The target is a bacterial YbjN domain-containing protein.

Target sequence: MRTTQDIENYLTQLGADYKVIKEGLWMVNLKDVDIDNLVISYVPPLVVFRINLMPVPEKRREEFFKRLLELNAMEMIHGAYGLEGDKIVLIDTLQVENLDLNEIQASIEALYFAVSHHFQELTAYLK

Starting nanobody, numbered sequentially along the chain: EVQLVESGGGLVQPGGSLRLSCAASGRTDSVVGFGWFRQAPGKGRELVASISAVIPYTYYPDSVEGRFTISRDNAKRMVYLQMNSLRAEDTAVYYCAARSVYRPVGEYDYWGQGTQVTVSS

The two are predicted to dock like this:
């Protein structure tokens, strides 16, 4: 089973711009997107990747949530959009057992892609 | 719908240097990584360098580490391979490749036509 040091070593090897908030909790800055906080949490048996994306819109909520479900089904390679209180989050989870560099890289790349392609469409609902 | 075009191949002496270029065009918005591969006669295609388009991560196998450097110019949509201290065993057709987000790390969707590199005394 991978340790917090193994995960941190992987992030360093990938050249991720991260801060250690506390043991097992990292904040990663993703360049070239409008979001600067990918949070990675070590919660055995899982590693959780999480982005706070946007607030829930005030209007057109049914249309908005339907769109999120469609994106989850059709366009998400890793992870999914979710609802956490009044916020829309993007979450991906990996198993700690046998976790390797490629899996972390793939998760980061997939979340970057999702934000890069969906954010403008989704935030349009806030207007 | 991603097109990759390599250039810069040719004949070079052992110990010499060569810079390969790869121009990427088309719908590159799903591309999250690039790689350079080579294939010598009678051998399989092998990765010699890869670079993420998302994080500052590059990879090199032991056979070329310290001699080859992959880089990107995002504004020009170019990927480069700087090859130094070339050896006869580096003789091969070199391919630029791109990986979309839909592929696992290490698998590539789009390939160029290749450029010949020949290292001979």
């Amino acid at each position: 089973m991978r340790t917090t040091q193994d995960i941190e070593n992987y992030l360093t090897q990938l050249g991720a711009d991260y801060k250690v908030i506390k043991e097992g909790l990292w904040m990663v800055n993703l360049k070239d997107v409008d979001i600067d906080n990918l949070v990675i949490s070590y919660v055995p048996p899982l590693v959780v990747f999480r982005i706070n994306l946007m607030p829930v819109p005030e209007k057109r909520r049914e249309e908005f949530f339907k769109r999120l479900l469609e994106l989850n089904a059709m366009e998400m390679i890793h992870g999914a959009y979710g609802l956490e209180g009044d916020k829309i989050v993007l979450i991906d989870t990996l198993q700690v057992e046998n976790l390797d560099l490629n899996e972390i890289q793939a998760s980061i790349e997939a979340l970057y892609f999702a934000v890069s392609h969906h954010f403008q469409e989704l935030t349009a609902y806030l207007k | 719908e991603v097109q990759l075009v390599e250039s810069g191949g040719g004949l070079v002496q052992p110990g010499g240097s060569l810079r390969l270029s790869c121009a990427a065009s088309g719908r590159t918005d799903s591309v999250v990584g690039f790689g350079w591969f080579r294939q010598a006669p009678g051998k399989g295609r092998e990765l010699v360098a890869s670079i993420s388009a998302v994080i500052p991560y590059t990879y090199y196998p032991d056979s070329v580490e310290g001699r080859f450097t992959i880089s990107r110019d995002n504004a020009k949509r170019m990927v480069y391979l700087q090859m130094n201290s070339l050896r006869a065993e580096d003789t091969a057709v070199y391919y630029c490749a791109a990986r979309s987000v839909y592929r696992p790390v290490g698998e590539y969707d789009y390939w160029g036509q290749g450029t010949q590199v020949t290292v001979s005394s």

Every structure and binding effect described here is computed, and none is measured.

## Design 1: R99Y+V101Y

Against the starting baseline, R99Y+V101Y is predicted to lose heavily on affinity. In the binder's CDR3, Arg99 forms a salt bridge with target Glu109, and Val101 rests on target Ala110 and Phe113. The tyrosines remove the charge and add bulk. The variant has no reliable pose, and either substitution could be responsible.

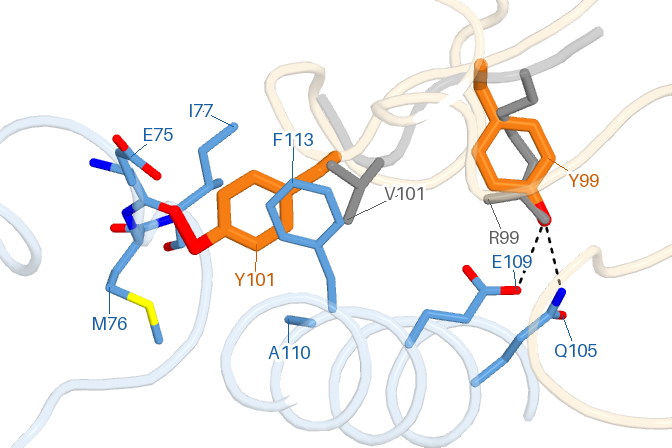
R99Y+V101Y near target Glu109, Ala110 and Phe113, with old side chains gray, new ones orange and target residues blue. In every panel, a dashed line is a polar contact in that particular model; a bond that most other predictions lack is treated as absent in the text.

## Design 2: V101S

V101S seems, by computation, to hurt binding badly. Again the binder cannot be placed with confidence. Serine is small and polar, so it probably cannot replace valine's hydrophobic contact with target Ala110 and Phe113.

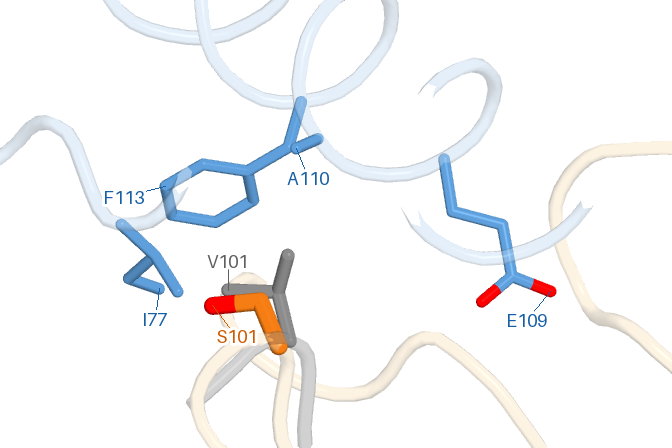
V101S beside target Ala110 and Phe113.

## Design 3: V54Y+P56I

Built from the same baseline, V54Y+P56I is predicted to be a much weaker binder. In CDR2, Val54 lies against target Glu109 and Tyr112, and Pro56 against target Gly15. No dependable complex emerges. Tyrosine may crowd the surface, or losing proline may loosen the loop.

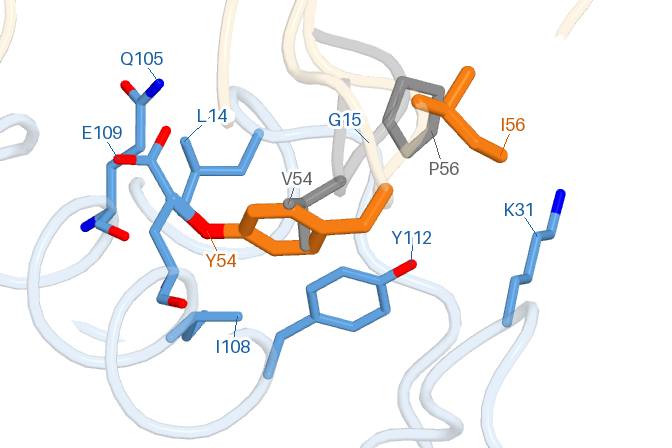
V54Y+P56I near target Gly15, Glu109 and Tyr112.

## Design 4: Y57F

Predicted binding with Y57F holds about level. Tyr57 in CDR2 covers target Gln13, Leu14, Leu101 and Gln105. Without the hydroxyl, the pose shifts and Phe57 meets target Leu14, Ala16 and Ile108. Binder Val32 and Ile55 change partners, and binder Asp29 loses its hydrogen bond to target His117. The gains and losses may cancel, and the baseline keeps tyrosine.

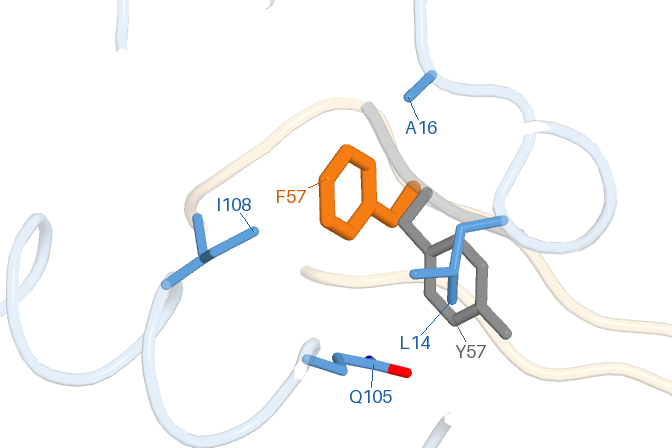
Y57F near target Leu14, Ala16 and Ile108, with the old binder laid onto the new pose.

## Design 5: P104K

P104K, when evaluated, helps predicted binding. Neither proline nor lysine at this CDR3 position touches the target steadily, so contacts do not explain the gain. A change in loop flexibility or charge is possible. Lys104 joins the baseline.

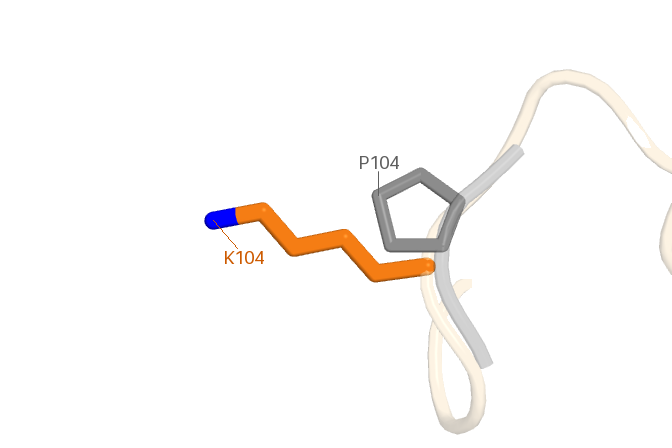
P104K, with no target residue close enough to draw.

## Design 6: Y57T+V105Y

Against the new baseline, Y57T+V105Y loses by a wide margin on predicted affinity. Threonine removes the broad ring at binder position 57. Tyrosine enlarges CDR3 Val105, which sits against target Asn102, Gln105 and Ala106. With no trustworthy pose, we cannot separate lost packing at one site from crowding at the other.

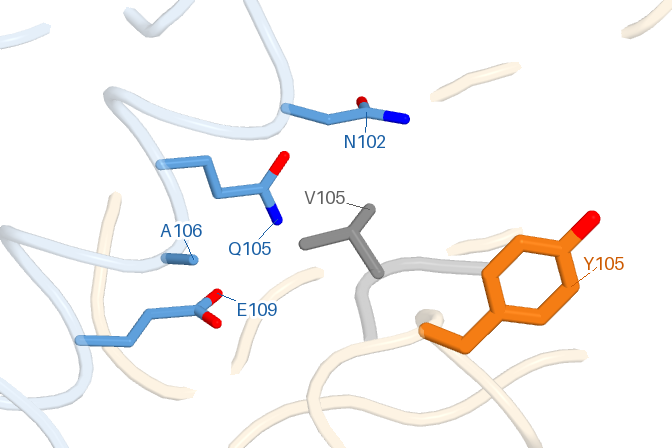
V105Y near target Asn102, Gln105 and Ala106, with the variant laid onto the earlier design's pose.

## Design 7: V101P+V105P

V101P+V105P appears to help binding in the prediction. Binder Pro101 keeps target Phe113 and trades Ala110 for Ile77, while binder Pro105 keeps target Asn102 and Gln105 but leaves Ala106. Neighboring contacts rearrange, and binder Asp29 loses its hydrogen bond to target His117.

Proline is compact and nonpolar like valine, but it also restricts the backbone. The pair may therefore hold CDR3 in a shape suited to the target helix. Both are carried forward.

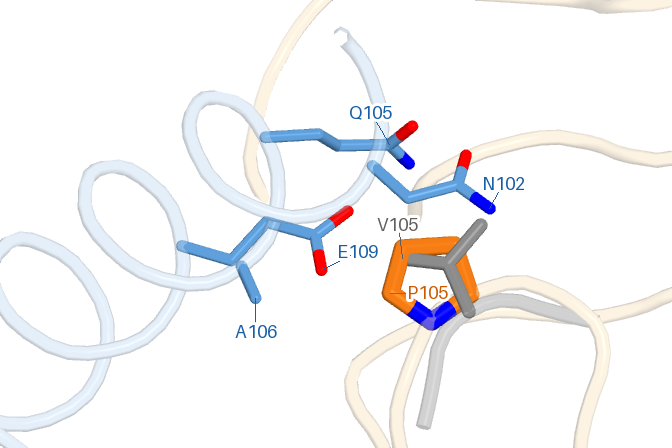
V105P beside target Asn102, Gln105 and Ala106.

## Design 8: I55L

Made from the baseline with both prolines, I55L is the stronger binder in the model. In CDR2, Ile55 touches target Leu30 and Glu109, whereas Leu55 reaches target Leu14 and Ile108. Binder Pro56 returns from target Lys31 to Gly15, and binder Tyr57 gains target Leu101.

Leucine is the same size as isoleucine but branches farther from the backbone, which probably fits this hydrophobic patch better. The baseline now includes Leu55.

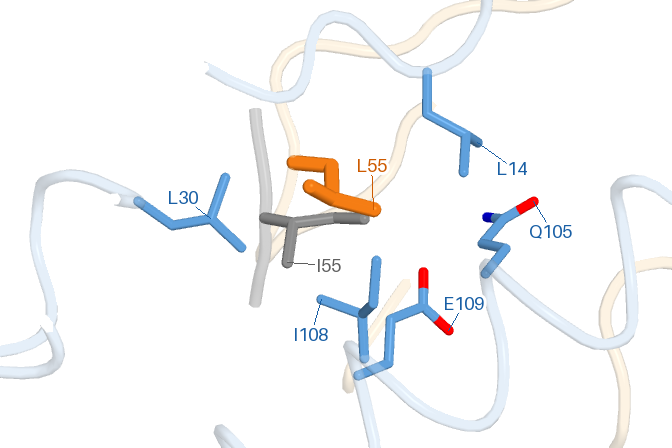
I55L among target Leu14, Leu30, Ile108 and Glu109.

## Design 9: R99E

Predicted binding with R99E worsens sharply. The substitution replaces the positive partner of target Glu109 with another negative charge, and no reliable pose remains. Loss of the salt bridge, compounded by repulsion, is the likely cause. This also fits design 1, which lacks the arginine too.

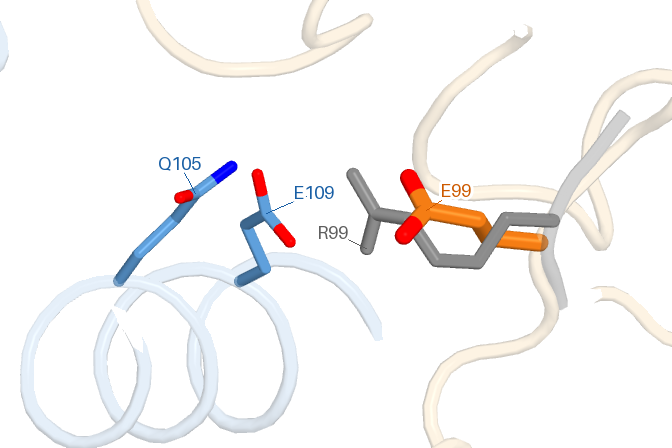
R99E near target Gln105 and Glu109.

## Design 10: P56T+Y57V

Evaluation of P56T+Y57V predicts a large loss of binding. Both new residues form backbone hydrogen bonds with target Leu14, and Thr56 also bonds to the backbone of target Gly15. However, Val57 packs only against Leu14, giving up the tyrosine's contacts with target Gln13, Leu101 and Gln105. The new bonds apparently cannot repay the loss of the ring, the proline or both.

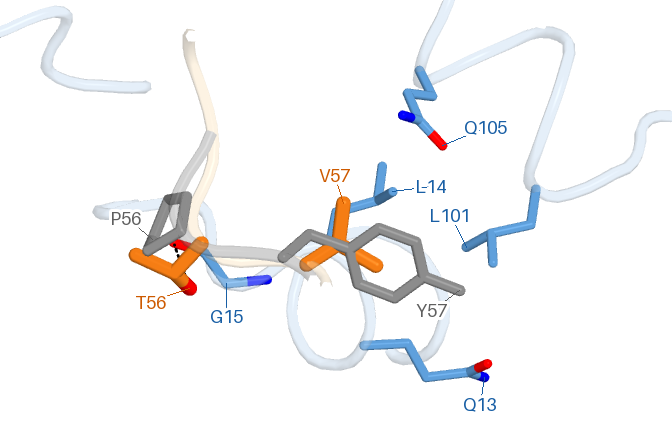
P56T+Y57V near target Gln13, Leu14, Gly15, Leu101 and Gln105.

## Design 11: P101R

Compared with the baseline, P101R falls far behind on predicted affinity. Arg101 retains proline's contact with target Phe113 and adds a salt bridge and a hydrogen bond with target Glu75. Meanwhile, binder Val32 loses Phe113. Together with the serine result, this suggests that the site prefers a compact nonpolar residue, even when a long charged one finds a partner.

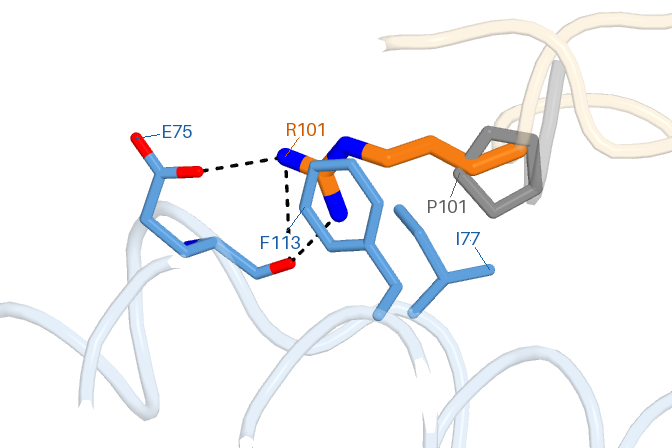
P101R near target Glu75, Ile77 and Phe113.

## Design 12: A53L

A53L looks roughly neutral for predicted binding. Neither side chain at this CDR2 position makes lasting contact with the target, which may explain why the extra bulk is tolerated. Binder Leu55 picks up target Gln105 without clear benefit, and Ala53 stays.

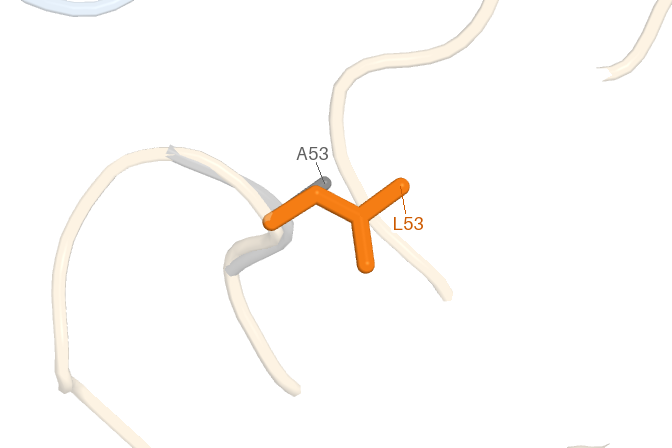
A53L, with no target residue within drawing range.

## Design 13: Y102N+G106D

Derived from the baseline, Y102N+G106D is expected to be the stronger binder. Binder Tyr102 leans on target Ile77. With asparagine there, the backbones of binder residues 102 and 103 both hydrogen-bond to target His78. Binder Pro101 also gains target Ala110, and Leu55 gains target Gln105. Position 106 has no steady contact before or after.

Removing the large ring may let CDR3 settle against the target loop, though Asp106 could contribute indirectly. Both substitutions enter the baseline.

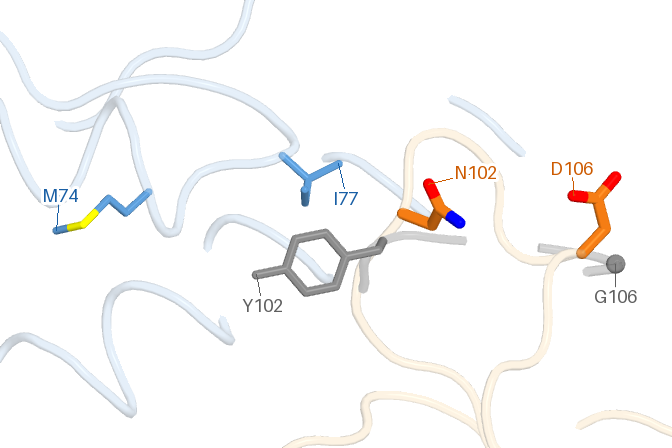
Y102N+G106D near target Met74 and Ile77.

## Design 14: Y57F

On this baseline, predicted binding with Y57F worsens. Phenylalanine touches the same target residues as tyrosine: Gln13, Leu14, Leu101 and Gln105. Binder Leu55, however, loses Gln105. The hydroxyl may help position CDR2, although the contacts say little about how. Since the substitution is neutral in design 4, its effect appears to depend on the surrounding sequence.

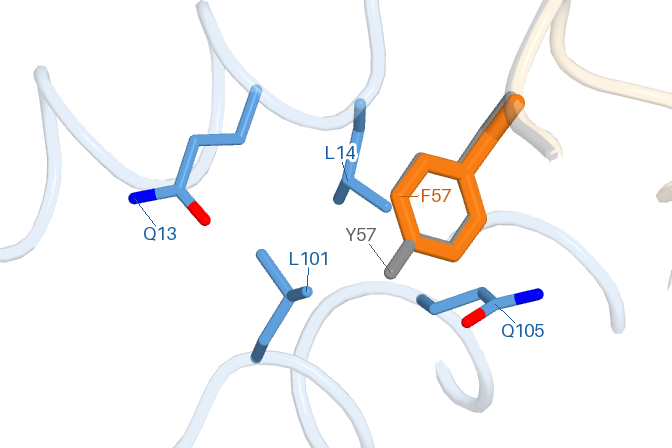
Y57F beside target Gln13, Leu14, Leu101 and Gln105.

## Design 15: V32I+N102D

V32I+N102D, once modelled, hurts binding severely. In CDR1, Ile32 keeps valine's contacts with target Glu109 and Phe113. In CDR3, Asp102 touches target Ile77, both backbone hydrogen bonds to target His78 disappear, and Pro101 leaves target Ala110. The new charge may unsettle the loop, but crowding by the larger isoleucine cannot be excluded.

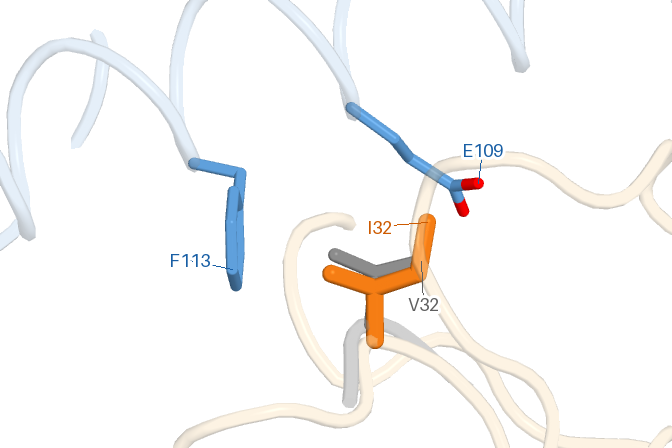
V32I beside target Glu109 and Phe113.

## Design 16: P101V+P105V

Against the baseline, P101V+P105V loses on predicted affinity. The restored valines keep the prolines' contacts, and binder Val105 even adds target Ala106. Contacts alone thus do not explain the loss. The result agrees with design 7 and supports the idea that the proline pair helps through backbone shape.

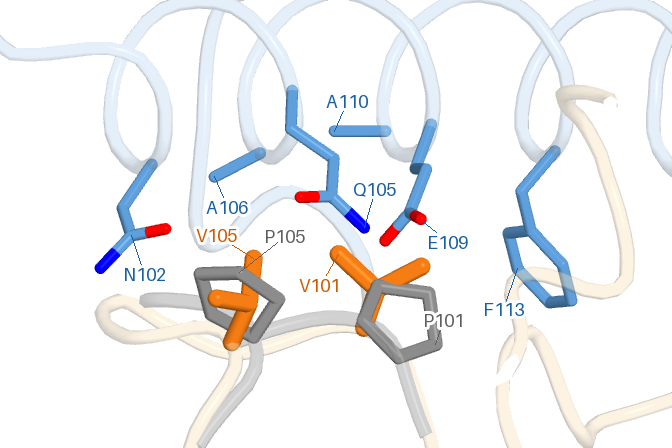
P101V+P105V near target Asn102, Gln105, Ala106, Ala110 and Phe113.

## The resulting binder

The best overall is design 13, carrying I55L+V101P+Y102N+P104K+V105P+G106D. It has a confidently modelled interface and is predicted to bind far better than the starting nanobody.

Final sequence: EVQLVESGGGLVQPGGSLRLSCAASGRTDSVVGFGWFRQAPGKGRELVASISAVLPYTYYPDSVEGRFTISRDNAKRMVYLQMNSLRAEDTAVYYCAARSPNRKPDEYDYWGQGTQVTVSS

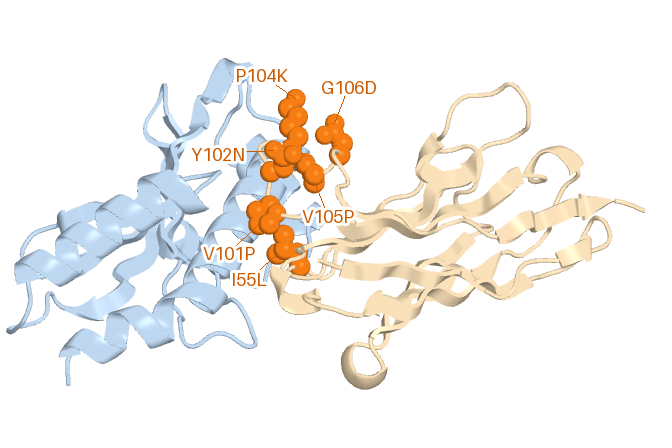
The final complex, with the target pale blue, the binder pale orange and side chains that differ from the start as orange spheres.

## What this target wants

The predictions favor a binder anchored on target Glu109. Binder Arg99 supplies the positive charge, Ser52 adds a hydrogen bond, and Val32 and Val54 pack alongside. On the patch around target Leu14, they favor leucine at binder position 55 and an aromatic ring at 57, preferably tyrosine, with Pro56 between them.

In CDR3, the preference is for compact nonpolar residues at 101 and 105, best as a pair of prolines, facing target Phe113 and Gln105 respectively. Asn102, introduced together with Asp106, accompanies backbone hydrogen bonds to target His78. Lys104 is favored despite making no steady contact.

The predictions argue against a negative charge at binder position 99 and against serine or arginine at 101. Tyrosine at 54 or 105, a small residue at 57, replacement of Pro56, and Ile32 or Asp102 are also suspect, though each appears only in a double substitution. New hydrogen bonds and salt bridges do not reliably raise predicted affinity when they come at the cost of existing packing.